Mutations in a minibinder against a Snodgrassella Cro/CI family transcriptional regulator

The starting design is an 80-residue minibinder set against a largely helical surface of a Cro/CI family transcriptional regulator from Snodgrassella. All structures and outcomes here are computational predictions, not measurements.

Target sequence, possibly one domain of the protein: MDLKSYLESKPRGEAKRLADAIKDHPSNISLWKSGRKSVPPYKCSLIQLVTNGAVTRKDLRPLDYRKHWPELEDAHDDN

Starting design: GIIDLEKLSEEQLSEIAKEVSKNDPMAALGIYLVTGKGKENLKNVTKYYNKLSEKEKREFLSYFSKEEKKEIIKIILKNQ

In the binder's N-terminal loop, Ile2, Ile3 and Leu5 gather around target Val50, while Glu6 forms a salt bridge with target Lys23. Binder Leu5, Ile16 and Ile31 meet target Leu49, and binder Val34 lies against target Ile22, Lys23 and Leu46. Binder Asp24 hydrogen-bonds to target Ser45 and pairs with target Arg57. Binder Phe60, Tyr63 and Phe64 cluster at target Tyr42. This design is the first running best.

1. With I2E and I3E in place, predicted binding falls sharply. Binder Ile2 normally rests on target Glu14, Arg17, Leu18 and Val50, and binder Ile3 on target Val50 and Asn52. The mutant cannot be placed reliably. Two carboxylates probably suit this partly nonpolar patch poorly, though their effects cannot be separated.

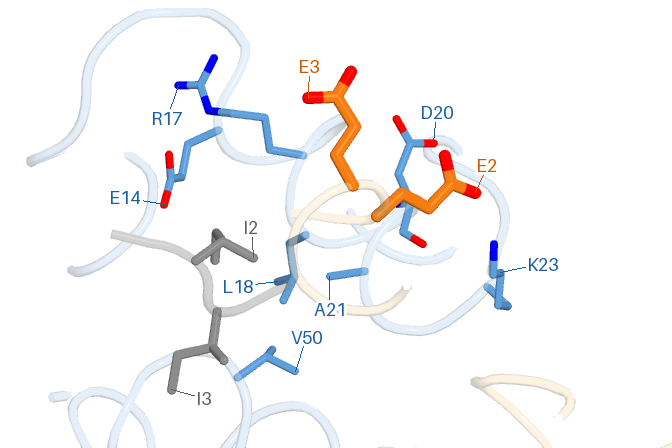
I2E and I3E overlaid on the earlier pose near target Leu18 and Val50, with old side chains gray, new ones orange and target residues blue. In every panel, a dashed line is a polar contact in that particular model; the text goes by what most predictions agree on, which may be fewer bonds.

2. The predicted change in binding for I2F and M26A is negligible. Binder Phe2 keeps the isoleucine's partners and adds target Tyr6, Ala21 and Thr51. Binder residue 26 only grazes target Tyr42 in either form, while binder Tyr63 loses its packing there. The ring's wider reach brings no net gain in this pairing, and the starting design stays.

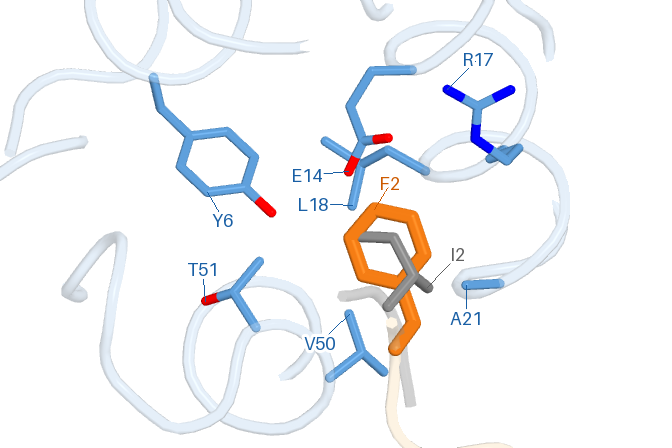
I2F among target Tyr6, Leu18, Ala21, Val50 and Thr51.

3. The V20I and M26T mutant, built from the running best, is predicted to be the stronger binder. Binder Ile20 just reaches target Leu49, where valine has no steady contact, and binder Thr26 brushes target Tyr42 as methionine does. Elsewhere, binder Glu59 gains a salt bridge to target Lys67, and target Tyr42 trades packing with binder Phe60 and Tyr63 for a hydrogen bond to binder Glu68. The benefit may therefore be partly indirect. Both mutations are carried forward.

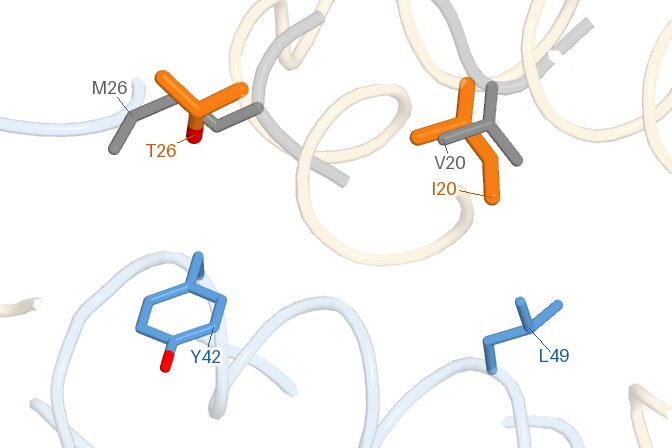
M26T and V20I with target Tyr42 and Leu49.

4. Predicted affinity for D24W, L33A and E68M is severely compromised, and no dependable binding pose emerges. In the running best, binder Asp24 hydrogen-bonds to target Ser45 and Trp69 and pairs with target Arg57, a network that a bulky, neutral indole is unlikely to reproduce. Binder Leu33 and Glu68 both meet target Tyr42, so their replacement may also contribute. All three mutations are discarded.

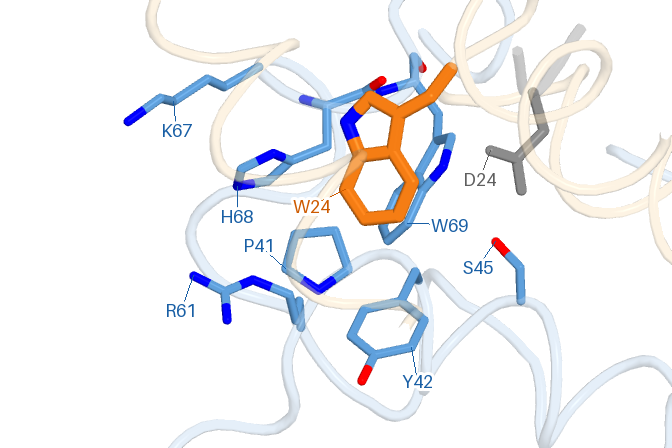
D24W overlaid on the earlier pose near target Ser45, His68 and Trp69.

5. With T26I and I31F in place, modelled binding falls. Binder residue 26 still only skims target Tyr42. Binder Phe31 keeps the isoleucine's contact with target Leu49 and adds target Leu46, and binder Tyr63 returns to target Tyr42. These contacts do not explain the decline, and neither mutation is kept.

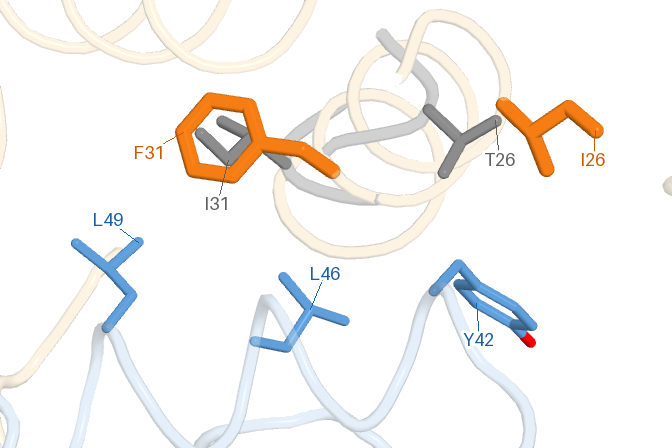
I31F and T26I with target Tyr42, Leu46 and Leu49.

6. The computed change in binding for L5M and G30M is a large decrease. Binder Leu5 normally sits against target Leu49 and Val50, and binder Gly30 lies close to target Tyr42 and Leu46. The mutant has no trustworthy pose and is dropped. A long side chain in place of glycine may hold the binder's second helix off the target, although L5M could share the blame.

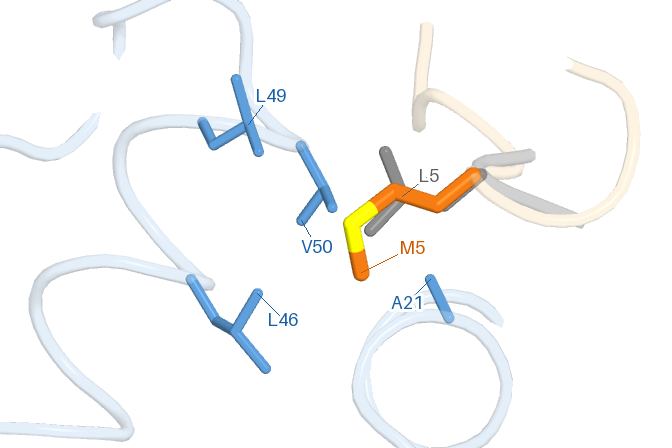
L5M beside target Ala21, Leu46, Leu49 and Val50.

7. Made from the running best, the I3L and E6K mutant is expected to bind more strongly. Binder Leu3 preserves the packing and backbone hydrogen bond with target Val50 but leaves target Asn52. Binder residue 6 exchanges its salt bridge to target Lys23 for a hydrogen bond to the backbone of target Asp20, and binder Ile2 regains packing against target Arg17. The loop may sit better with lysine donating to a backbone carbonyl, but neither mutation is tested alone. Both join the running best.

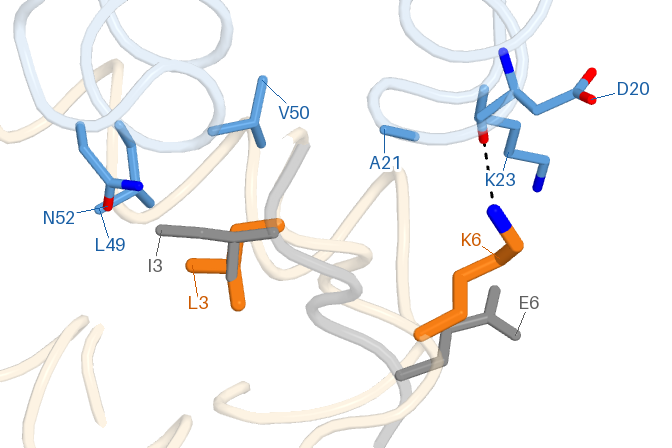
I3L and E6K with target Asp20, Lys23, Val50 and Asn52.

8. Modelled affinity for L3E and D24N is heavily compromised, leaving the mutant's position uncertain. L3E puts a charge where leucine covers target Val50. D24N keeps roughly the shape of aspartate but removes the charge that pairs with target Arg57. Either could account for the loss, and both are set aside.

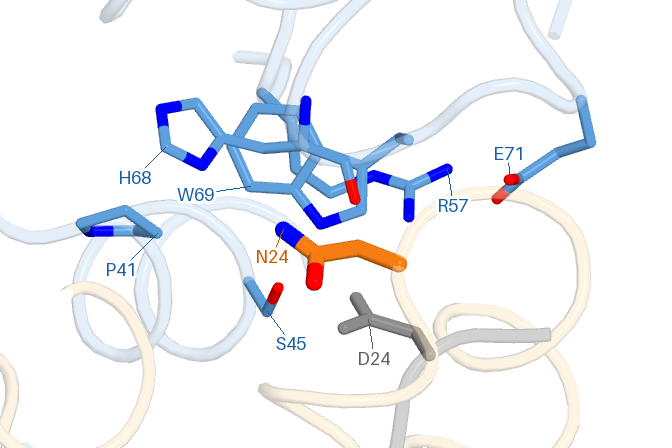
D24N overlaid on the earlier pose near target Ser45, Arg57 and Trp69.

9. With P25I, T26Q and L29I in place, predicted binding rises. Where threonine only grazes target Tyr42, binder Gln26 lies against target Pro41, Tyr42 and Trp69. Binder Val34 also picks up target Leu46, though binder Glu59 comes near the like charge of target Asp64. Glutamine's longer reach is a plausible cause, but binder residues 25 and 29, which make no steady target contact, could act through the helix. All three mutations are carried forward.

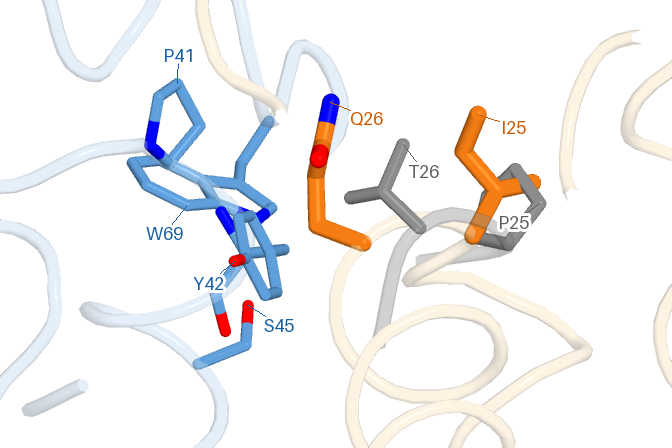
T26Q and P25I with target Pro41, Tyr42 and Trp69.

10. The expected change in binding for L5I, I20Y and I31M is essentially nil. Binder Ile5 meets target Leu49 and Val50 more loosely than leucine does, while binder Tyr20 and Met31 both maintain packing against target Leu49. That leucine appears to accept varied nonpolar neighbours. The running best is unchanged.

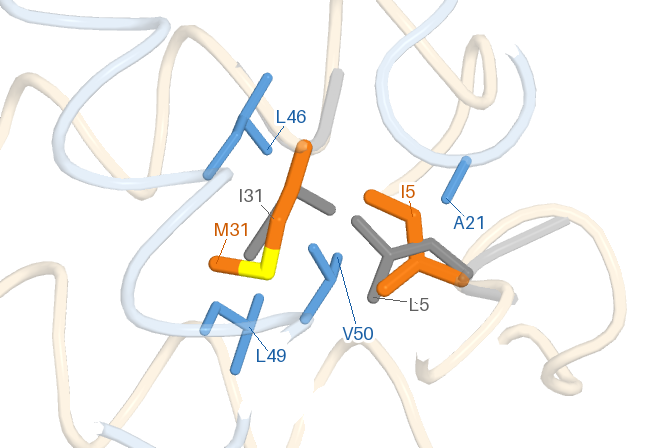
L5I and I31M with target Leu46, Leu49 and Val50.

11. The G1H and V34Y mutant of the running best is predicted to be the weaker binder. Binder His1 gains a backbone hydrogen bond to target Asn52, and binder Tyr34 keeps the valine's packing while adding hydrogen bonds to target Tyr42 and Lys43. However, binder Asp24 loses its salt bridge to target Arg57 and its packing with target Trp69, and binder Ile20 moves from target Leu49 to Ser45. The larger ring may shift the binder at the expense of these contacts. Neither mutation is retained.

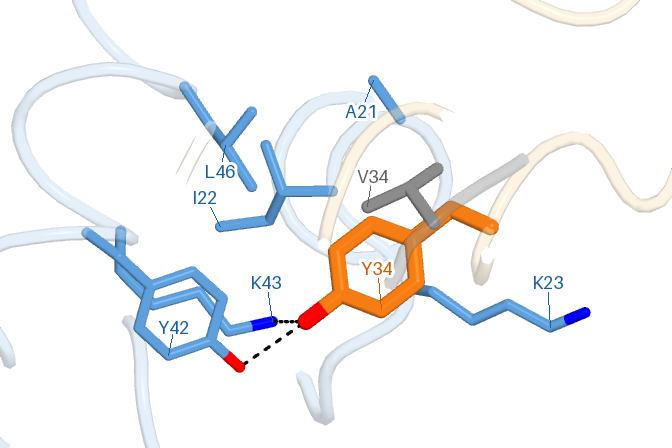
V34Y among target Ile22, Lys23, Tyr42, Lys43 and Leu46.

12. Computed affinity for L5E, D24G and Y63K is greatly reduced, and the complex cannot be modelled with confidence. L5E brings charge to the site facing target Leu49 and Val50, and D24G deletes the carboxylate that engages target Ser45, Arg57 and Trp69. Y63K removes a ring from target Pro40, Pro41 and His68. Several penalties may combine, and the mutant is discarded.

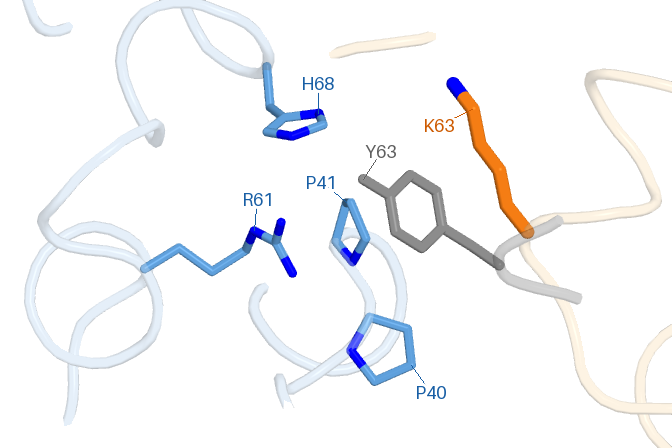
Y63K near target Pro40, Pro41, Arg61 and His68.

13. With N23K and A27Y in place, binding is expected to fall. Binder Lys23 has less contact with target Glu71 than asparagine does. Binder Tyr27 reaches target Ser45 and Leu49, where alanine only brushes the serine, but binder Ile20 and Ile31 lose target Leu49 and binder Val34 loses target Leu46. Binder Asp24 also approaches the like charge of target Glu71. The tyrosine may act as a wedge, and the running best stands.

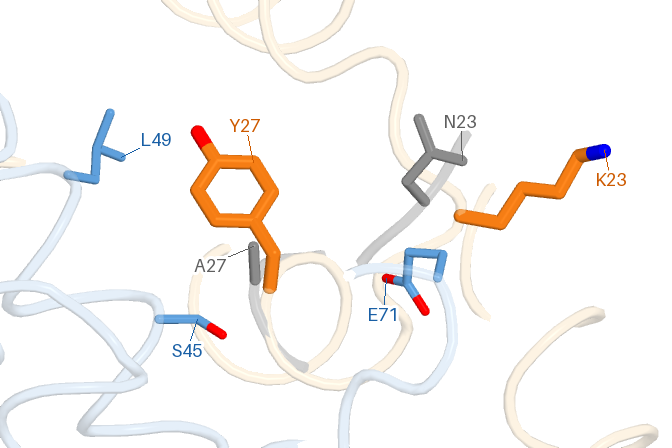
A27Y and N23K with target Ser45, Leu49 and Glu71.

14. The predicted change in binding for I2V and Y63T is a decrease. Binder Val2 keeps target Arg17 and Leu18 and gains Ala21, but gives up target Glu14 and Val50. Binder Thr63 holds only target Pro41, losing Pro40 and His68. Shorter side chains seem to cover the target less well, though this pair cannot show which loss matters. Both mutations are dropped.

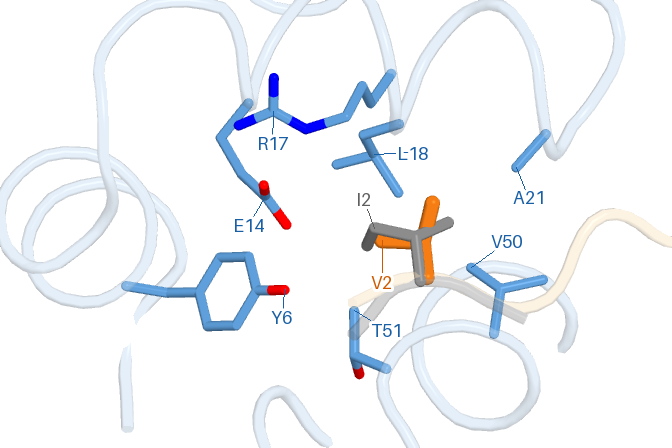
I2V near target Glu14, Arg17, Leu18, Ala21 and Val50.

15. Built from the running best, the Q26T and V34I mutant is computed to be a far weaker binder. Binder Thr26 still lies against target Pro41 and Tyr42, and replaces packing against target Trp69 with hydrogen bonds to that residue and target Ser45. Binder Ile34 has the same partners as valine. The contacts do not account for so large a loss, and neither mutation is kept.

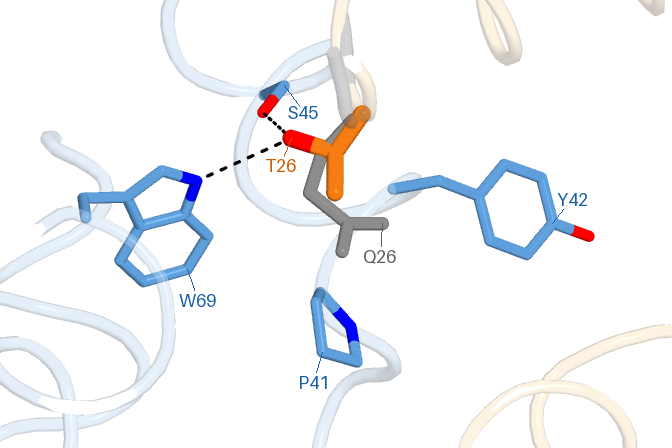
Q26T with target Pro41, Tyr42, Ser45 and Trp69.

16. Expected affinity for I2L and A27S is about unaltered. Binder Leu2 retains target Arg17, Leu18 and Val50, exchanging target Glu14 for Thr51. Binder Ser27, like alanine, only skims target Ser45. Both mutations roughly preserve size, which may explain the tolerance, but neither is adopted.

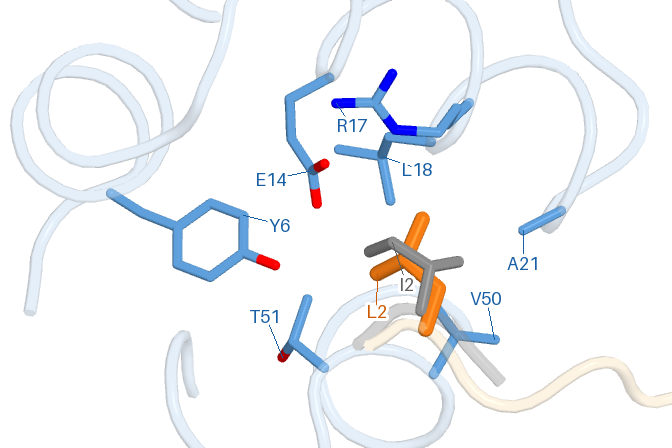
I2L among target Arg17, Leu18, Val50 and Thr51.

17. With I20V and Y63G in place, predicted binding stays about level. Binder Val20 loosens the contact with target Leu49, and binder Gly63 gives up the ring's packing against target Pro40, Pro41 and His68, while binder Glu68 gains packing against target Tyr42. The ring thus appears dispensable here, hinting that the other mutations mattered more in mutants 12 and 14. The running best is unchanged.

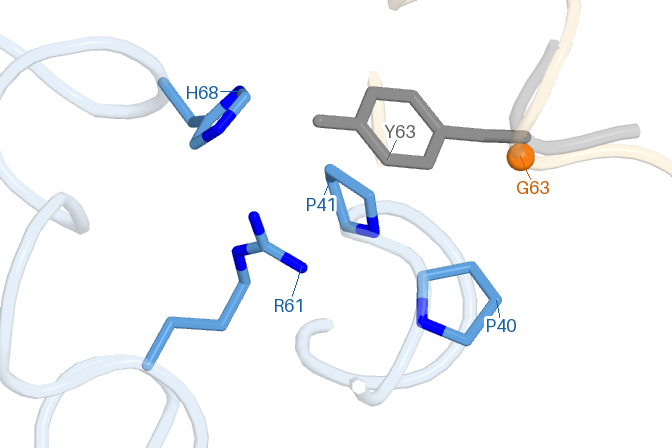
Y63G near target Pro40, Pro41, Arg61 and His68.

The overall best is mutant 9, which differs from the start by I3L, E6K, V20I, P25I, M26Q and L29I. Its interface is modelled with confidence, and its predicted binding is far better than that of the starting design.

Final design: GILDLKKLSEEQLSEIAKEISKNDIQAAIGIYLVTGKGKENLKNVTKYYNKLSEKEKREFLSYFSKEEKKEIIKIILKNQ

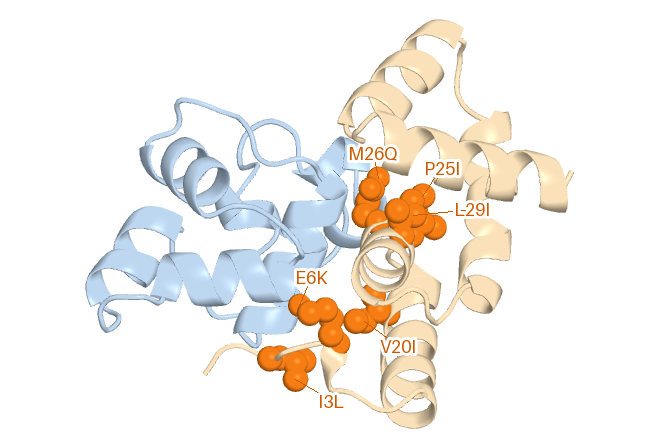
The whole final complex, with the target pale blue, the binder pale orange and side chains that differ from the start as orange spheres.

The predictions favor nonpolar cover over target Leu18, Leu49 and Val50. At binder position 2, isoleucine, leucine and phenylalanine all reach target Val50 and appear acceptable, whereas valine falls short. Binder Leu3 adds packing and a backbone hydrogen bond, and binder positions 5, 16, 20 and 31 surround target Leu49 with some latitude in shape. On the polar side, the favored design has Asp24 engaging target Ser45, Arg57 and Trp69, Gln26 lying against target Pro41, Tyr42 and Trp69, and Lys6 reaching the backbone of target Asp20. Small side chains appear to suit binder positions 27 and 30, and valine position 34, while binder Tyr63 seems to matter less than its contacts suggest.

Because every mutant combines mutations, these preferences remain inferences. Within that limit, the predictions argue against acidic residues at binder positions 2, 3 and 5, against replacing binder Asp24, and against added bulk at binder positions 27, 30 and 34.